The target is the small ribosomal subunit protein uS8 of Mycolicibacterium smegmatis. The binding site spans several strands and adjoining loops, where aliphatic and aromatic side chains lie among basic ones.

The target sequence is: TMTDPIADFLTRLRNANSAYHDEVTLPHSKLKANIAEILKREGYISDYRTEDARVGKSLVVQLKYGPSRERSIAGLRRVSKPGLRVYAKSTNLPRVLGGLGVAIISTSSGLLTDRQAARQGVGGEVLAYVW

The starting design is a 94-residue helical minibinder: HHPLTVAELEARIARTRGFIAKLKGIFARSLAKFERFKRRRRARKGPSDEEEAAARSQYILMKAYLETVEEYIRQNQERLARLERRLARARRNQ

Predicted starting complex, target first:
Amino acid sequence: TMTDPIADFLTRLRNANSAYHDEVTLPHSKLKANIAEILKREGYISDYRTEDARVGKSLVVQLKYGPSRERSIAGLRRVSKPGLRVYAKSTNLPRVLGGLGVAIISTSSGLLTDRQAARQGVGGEVLAYVW
Amino acid sequence: HHPLTVAELEARIARTRGFIAKLKGIFARSLAKFERFKRRRRARKGPSDEEEAAARSQYILMKAYLETVEEYIRQNQERLARLERRLARARRNQ
Repeated sequence: TMTDPIADFLTRLRNANSAYHDEVTLPHSKLKANIAEILKREGYISDYRTEDARVGKSLVVQLKYGPSRERSIAGLRRVSKPGLRVYAKSTNLPRVLGGLGVAIISTSSGLLTDRQAARQGVGGEVLAYVW
Repeated sequence: HHPLTVAELEARIARTRGFIAKLKGIFARSLAKFERFKRRRRARKGPSDEEEAAARSQYILMKAYLETVEEYIRQNQERLARLERRLARARRNQ
């Protein structure tokens, strides 16, 4: 069962990335698709899509590697967890690796990167770090 | 696919070493900030439930950041080692 579906998503991404798989498929949710959208826009994955499955829908994430097989995702870290939610005010937003990575923030305006949240002057729940 | 020359490998090694030094600087400053935060938190008397929740969140955020920087340093040190092996091979083939 999924006590932390985001942690499961990140673990599946990490494992597929480490194995140099072209794609990873997992159960769809709106939240996971929104995370995938940030990952695509920030250059960490090449694409994602939704497909019908035997039960419900699947999210398919296309992983991204450079010409020399450099992984576009260097690392993923779950921050806020269902048993211990972690929030930051707009003035305390993390700057992952001095801006070389991103934090995914759940705000009243939806999911934003740390840079976007800072620019909008909003804080929220810090879901994960990506670099 | 074109193999890198000795000069190209040397340039990449220099850049990677510089990047590792940059990351170590980030780590040192962030660690100092984290240690100051921990001292202030320990010195605090009678925090409200809201104040304690905020401190817990800040502690987790700062620790996760430090761990992330540490991991990235390790990744770049491994990259450096690979580049150094490639350079040694390239020099043998000159």

All structures and binding outcomes described here are computed rather than measured.

At the outset, the binder engages mainly through its second helix. Its Ile60 and Leu61 rest on target Val86, its Tyr65 lies along the target loop from Arg95 to Gly98, and its Thr68 and Tyr72 meet target Leu97 and Trp131. Binder Glu67 and Glu71 pair with target Arg77, while Phe19, on the binder's first helix, covers target Leu100.

The first step concerns Lys22Arg/Ala54Glu, which is predicted not to change binding. On the second helix, Glu54 forms a salt bridge with target Lys89 where alanine had no lasting contact, while neither side chain at binder position 22 engages the target. The new charge pair brings no evident benefit, and the starting design remains the running best.

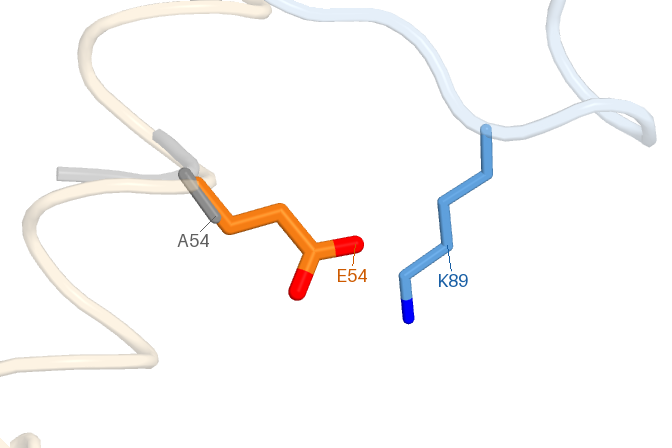
Ala54Glu is shown beside target Lys89, with the old side chain in gray, the new one in orange and the target in blue. Each close-up shows one of several predicted models, with close polar atoms joined by dashes; the text counts only contacts that most of the models share.

Swapping in Gly18Ala/Lys22Arg is expected to leave an equally good binder. Position 18 of the first helix stays out of contact, and binder Arg22 only grazes target Leu100. Neither edit is kept.

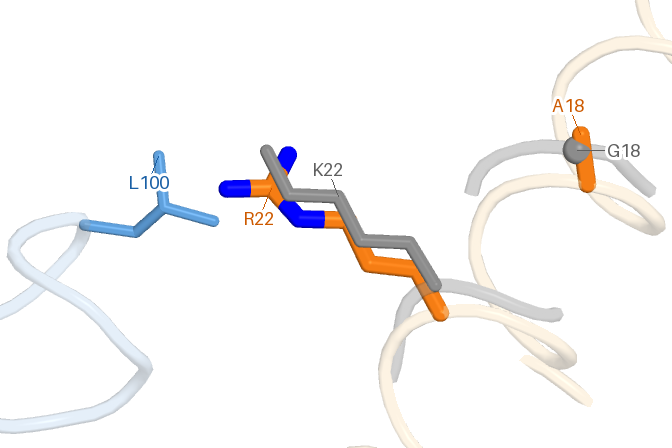
Gly18Ala/Lys22Arg is shown with target Leu100.

Lys22Arg/Thr68Val is a predicted gain for binding. Binder Thr68 hydrogen-bonds to target Arg77; valine gives up that bond but packs against target Arg77 and Tyr129 as well as Leu97 and Trp131. Replacing a hydroxyl with a methyl group plausibly suits these largely nonpolar surroundings. Binder Arg22 again only grazes the target, although this step alone cannot separate the edits. Both enter the running best.

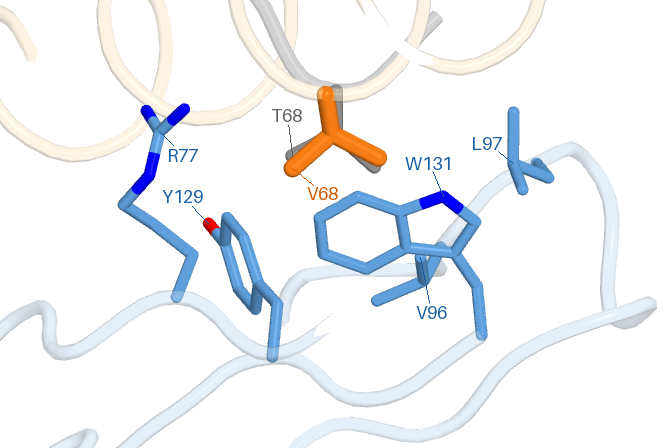
Thr68Val is shown among target Arg77, Val96, Leu97, Tyr129 and Trp131.

In the presence of Ser57Asp/Glu70Gln, modelled binding appears slightly enhanced. On the second helix, Asp57 keeps serine's contact with target Val86 and its hydrogen bond to the backbone of target Tyr87, while position 70 stays clear of the target. The contacts do not explain the small gain, but both edits are carried forward.

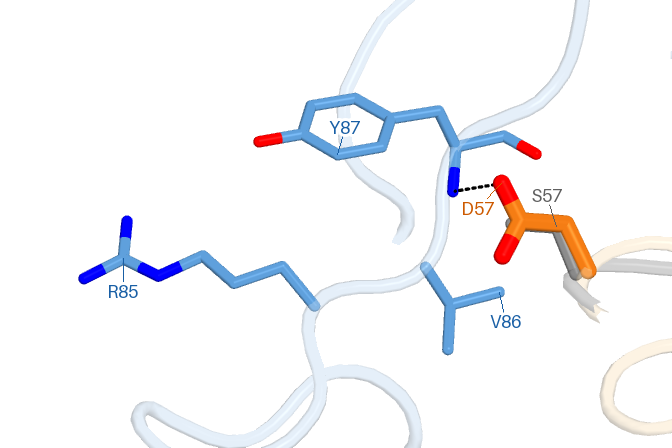
Ser57Asp is shown beside target Arg85, Val86 and Tyr87.

The Asp57Ser/Gln75Gly variant's predicted affinity sinks below that of the running best. Serine retains the bond to target Tyr87 but loses target Val86, and glycine, further along the second helix, removes glutamine's hydrogen bond and packing with target Ala74. Either edit could be responsible, and both are discarded.

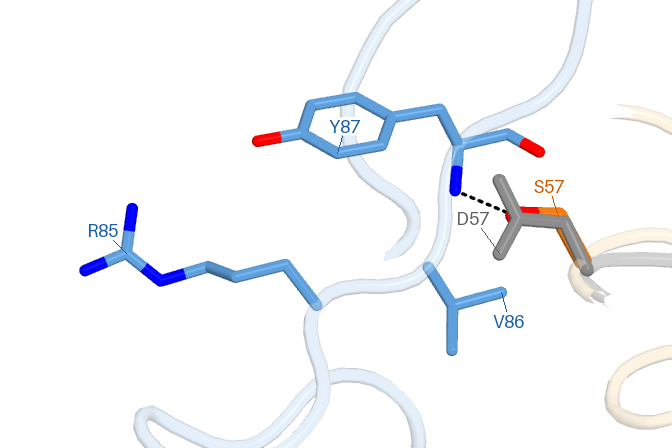
Asp57Ser is shown beside target Arg85, Val86 and Tyr87.

Next comes Arg17Lys/Val68Asp, which is predicted to hurt binding severely. Binder position 17 has no lasting contact before or after. Binder Asp68 gains a salt bridge with target Arg77 but loses valine's packing against target Tyr129, and the binder shifts on the target. The cost of stripping water from a carboxylate beside aromatic rings may outweigh the charge pairing.

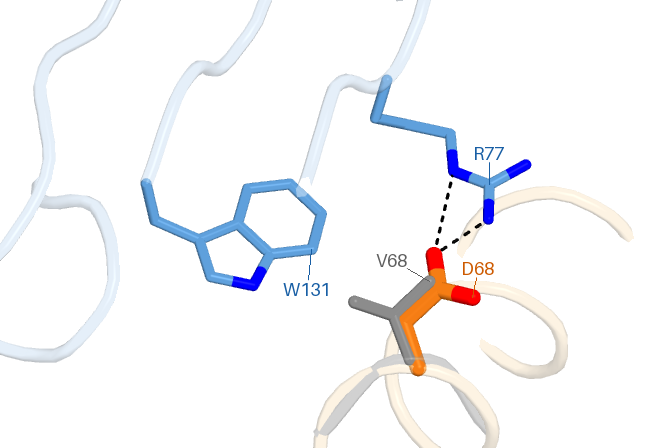
Val68Asp is shown with target Arg77 and Trp131, the old binder being overlaid on the new pose.

Introducing Arg12Phe is expected to leave binding as strong as before. Both side chains merely brush target Ser68 from the first helix, so the aromatic ring apparently finds little surface to cover. The running best is unchanged.

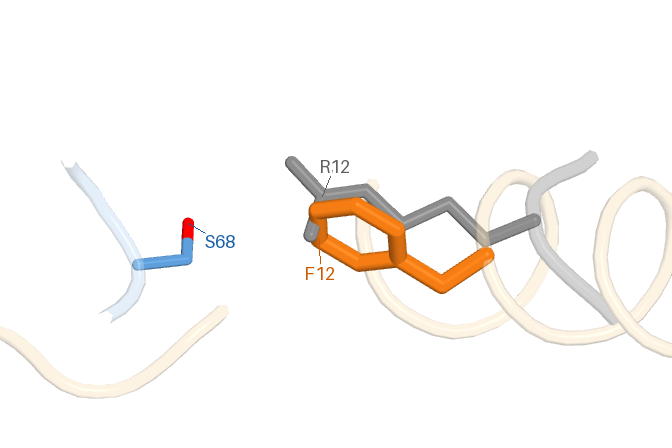
Arg12Phe is shown near target Ser68.

Val68Thr is a computed loss for binding. Threonine recovers its hydrogen bond to target Arg77 and still meets target Trp131, but no longer rests on target Tyr129. This lone reversion isolates binder position 68, supporting valine as the source of the earlier gain and suggesting that nonpolar packing is worth more here than the hydrogen bond. Valine stays.

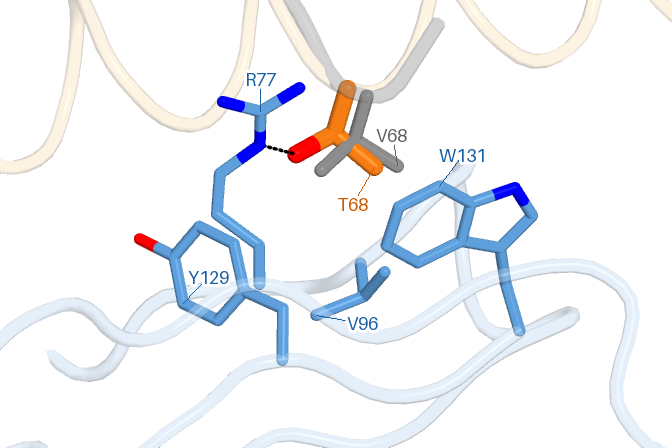
Val68Thr is shown among target Arg77, Val96, Tyr129 and Trp131.

With Tyr72Trp, predicted binding appears slightly diminished. Tryptophan preserves tyrosine's contacts with target Ala74, Leu97 and Trp131 and also reaches target Leu100. The wider reach brings no advantage, and the contacts leave the small decline unexplained. Tyrosine is retained.

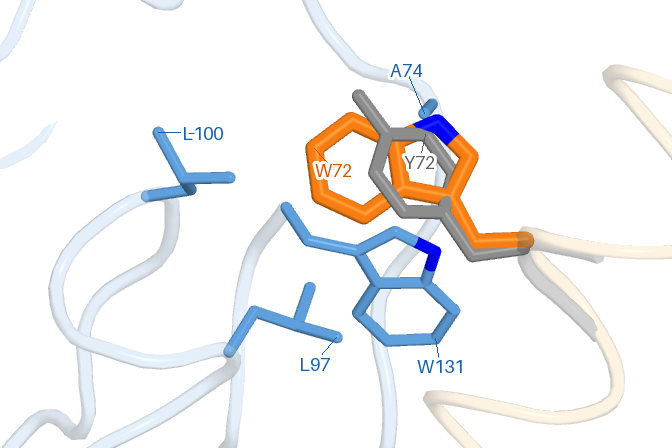
Tyr72Trp is shown against target Ala74, Leu97, Leu100 and Trp131.

The Ile26Met/Tyr72Asn variant's modelled affinity falls below that of the running best. From the first helix, Met26 settles against target Leu97, which isoleucine hardly reaches. Binder Asn72 also touches that leucine but loses target Ala74 and Trp131. Removal of the aromatic ring is the likelier cause, though the edits are not separated, and neither is kept.

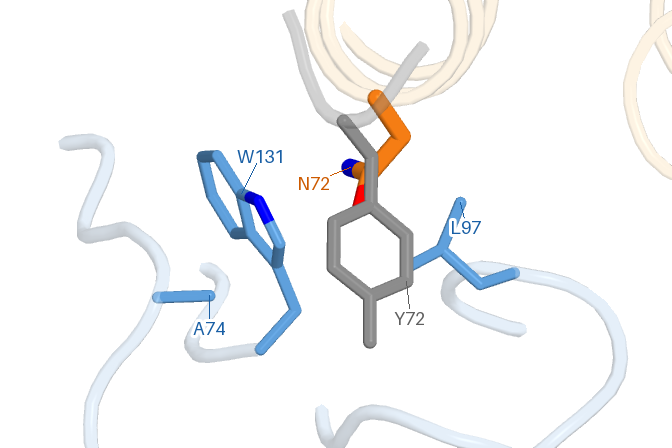
Tyr72Asn is shown with target Ala74, Leu97 and Trp131.

The following step takes Gln75Gly alone, which is predicted not to alter binding. The hydrogen bond and packing with target Ala74 disappear, so they seem dispensable. By inference, the earlier loss with Asp57Ser/Gln75Gly comes from removing the aspartate or from the combination. The running best keeps its glutamine.

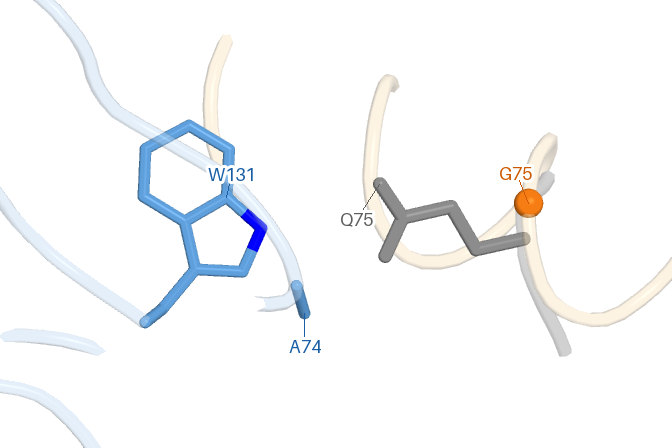
Gln75Gly is shown near target Ala74 and Trp131.

Swapping in Tyr65Glu/Val68Glu is expected to leave a weaker binder. Binder Glu65 trades tyrosine's contacts with target Val96 and Leu97 for target Pro94, Arg95 and Tyr129. Binder Glu68 forms a salt bridge with target Arg77 while still touching target Tyr129 and Trp131. Partial burial of the charges probably costs more than these contacts return, although neither edit can be blamed alone.

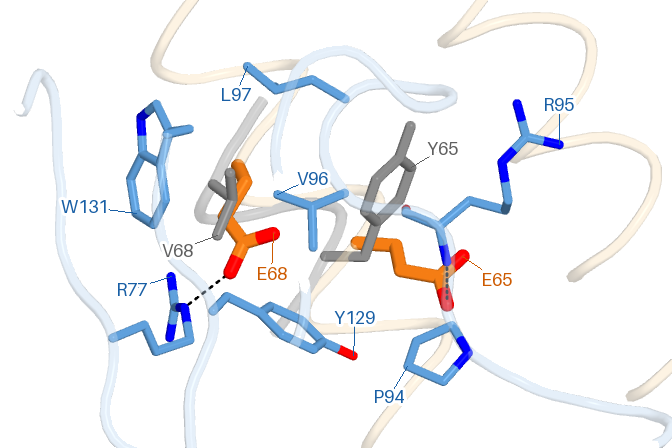
Tyr65Glu/Val68Glu is shown with target Arg77, Pro94 to Leu97, Tyr129 and Trp131.

Arg12Asn/Tyr72Trp is binding-neutral in the prediction. Asparagine loses the faint touch on target Ser68, tryptophan again adds target Leu100, and binder His1 picks up target Pro67 and Arg69. Whether those contacts offset tryptophan's slight cost is uncertain, and the pair is not adopted.

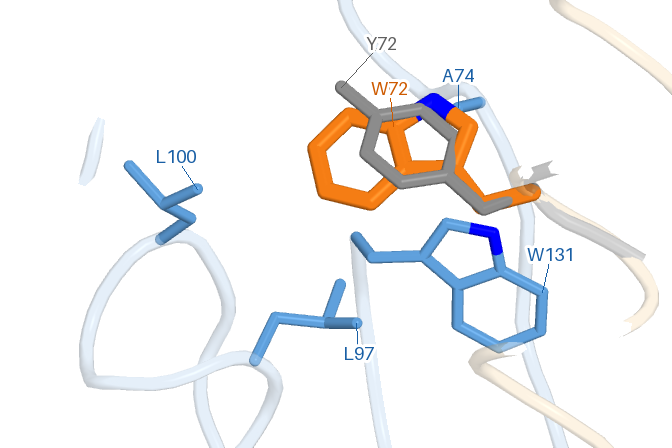
Tyr72Trp is shown with target Ala74, Leu97, Leu100 and Trp131.

In the presence of Leu23Phe/Val68Phe, computed binding appears diminished. On the first helix, Phe23 lies against target Leu97 and Leu100, where leucine made only a glancing contact, and binder Phe68 adds target Arg77, Val96 and Leu97. However, the binder moves, and its Phe19, Arg56 and Asp57 lose their packing. One or both rings may be too bulky for the original fit, and the running best stands.

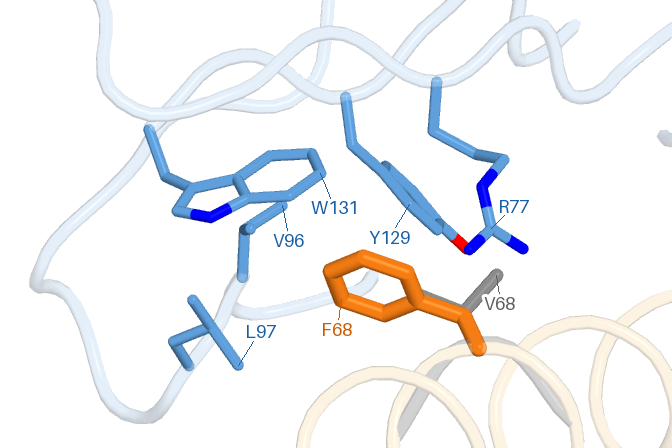
Val68Phe is shown among target Arg77, Val96, Leu97, Tyr129 and Trp131, with the old binder overlaid on the new pose.

The Arg22Val variant's predicted affinity stays level with that of the running best. Valine gives up arginine's marginal contact with target Leu100, which suggests that this first-helix position contributes little. Arginine remains in place.

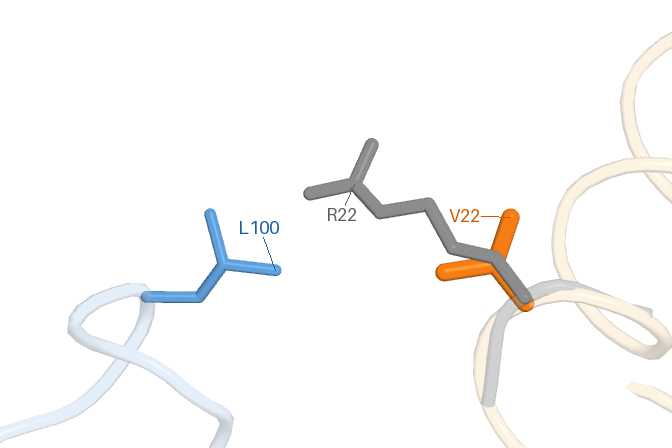
Arg22Val is shown near target Leu100.

Next comes Tyr65Leu, which is predicted to help binding. Tyrosine contacts target Val96 and Leu97 and hydrogen-bonds to the latter's backbone, whereas leucine sits against target Pro94, Val96 and Tyr129. A compact aliphatic side chain seems to fit this nonpolar patch better. Glutamate also reaches target Pro94 and Tyr129 from this position, but carries a charge there. Leucine joins the running best.

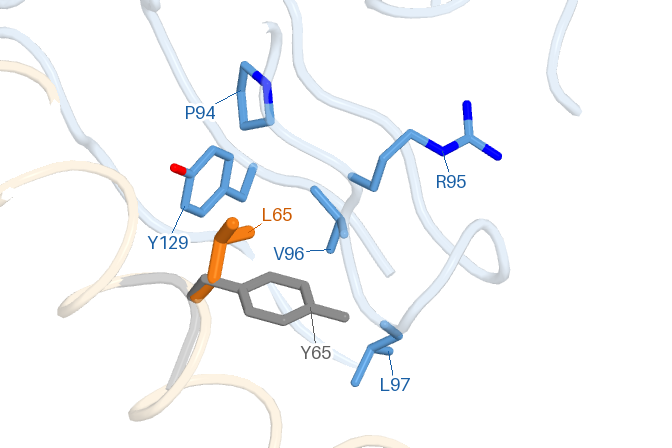
Tyr65Leu is shown beside target Pro94 to Leu97 and Tyr129.

Introducing His1Gln/Arg79His is expected to leave an equally good binder. At the binder's amino terminus, Gln1 gains a hydrogen bond to the backbone of target Pro67, while position 79 on its second helix remains out of contact. A bond from a presumably mobile chain end may be worth little, and neither edit is kept.

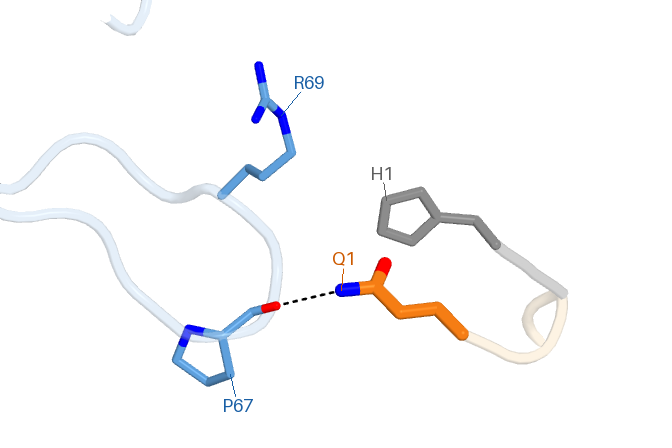
His1Gln is shown near target Pro67 and Arg69.

The best design overall carries Lys22Arg/Ser57Asp/Tyr65Leu/Thr68Val/Glu70Gln and is predicted to bind far better than the start, with a confidently modelled interface. Its sequence is: HHPLTVAELEARIARTRGFIARLKGIFARSLAKFERFKRRRRARKGPSDEEEAAARDQYILMKALLEVVQEYIRQNQERLARLERRLARARRNQ

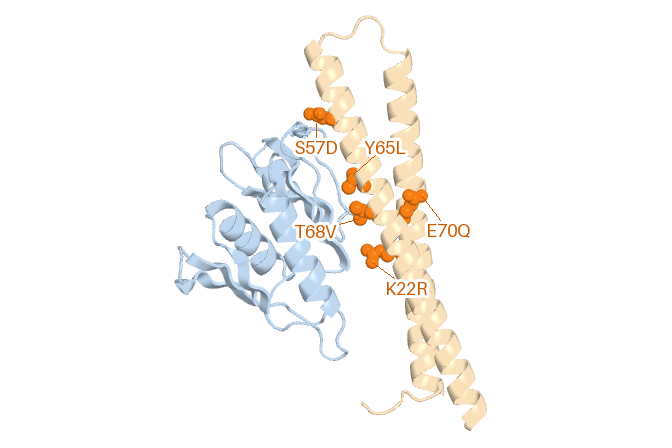
The final complex is shown with the target in pale blue, the binder in pale orange and the side chains that differ from the start as orange spheres.

For this target, the predictions favor a helix that presents closely fitted nonpolar side chains. The clearest preferences are leucine at binder position 65, against target Pro94, Val96 and Tyr129, and valine at binder position 68, against target Leu97 and Trp131. Tyrosine suits binder position 72, where tryptophan adds no benefit, and aspartate is tentatively preferred at binder position 57, beside the backbone of target Tyr87. Binder Phe19, Ile60, Leu61, Ala64 and Val69 extend the nonpolar face, and binder Glu67 pairs with target Arg77, although none of these is tested by an edit.

The predictions disfavor a hydroxyl at binder position 68 and, on the evidence of paired edits, acidic residues at 65 or 68, a bulky ring at 68 and a small polar residue at 72. Added peripheral salt bridges and hydrogen bonds bring little predicted affinity, which appears to depend more on the size and nonpolar character of the side chains at the center of the interface.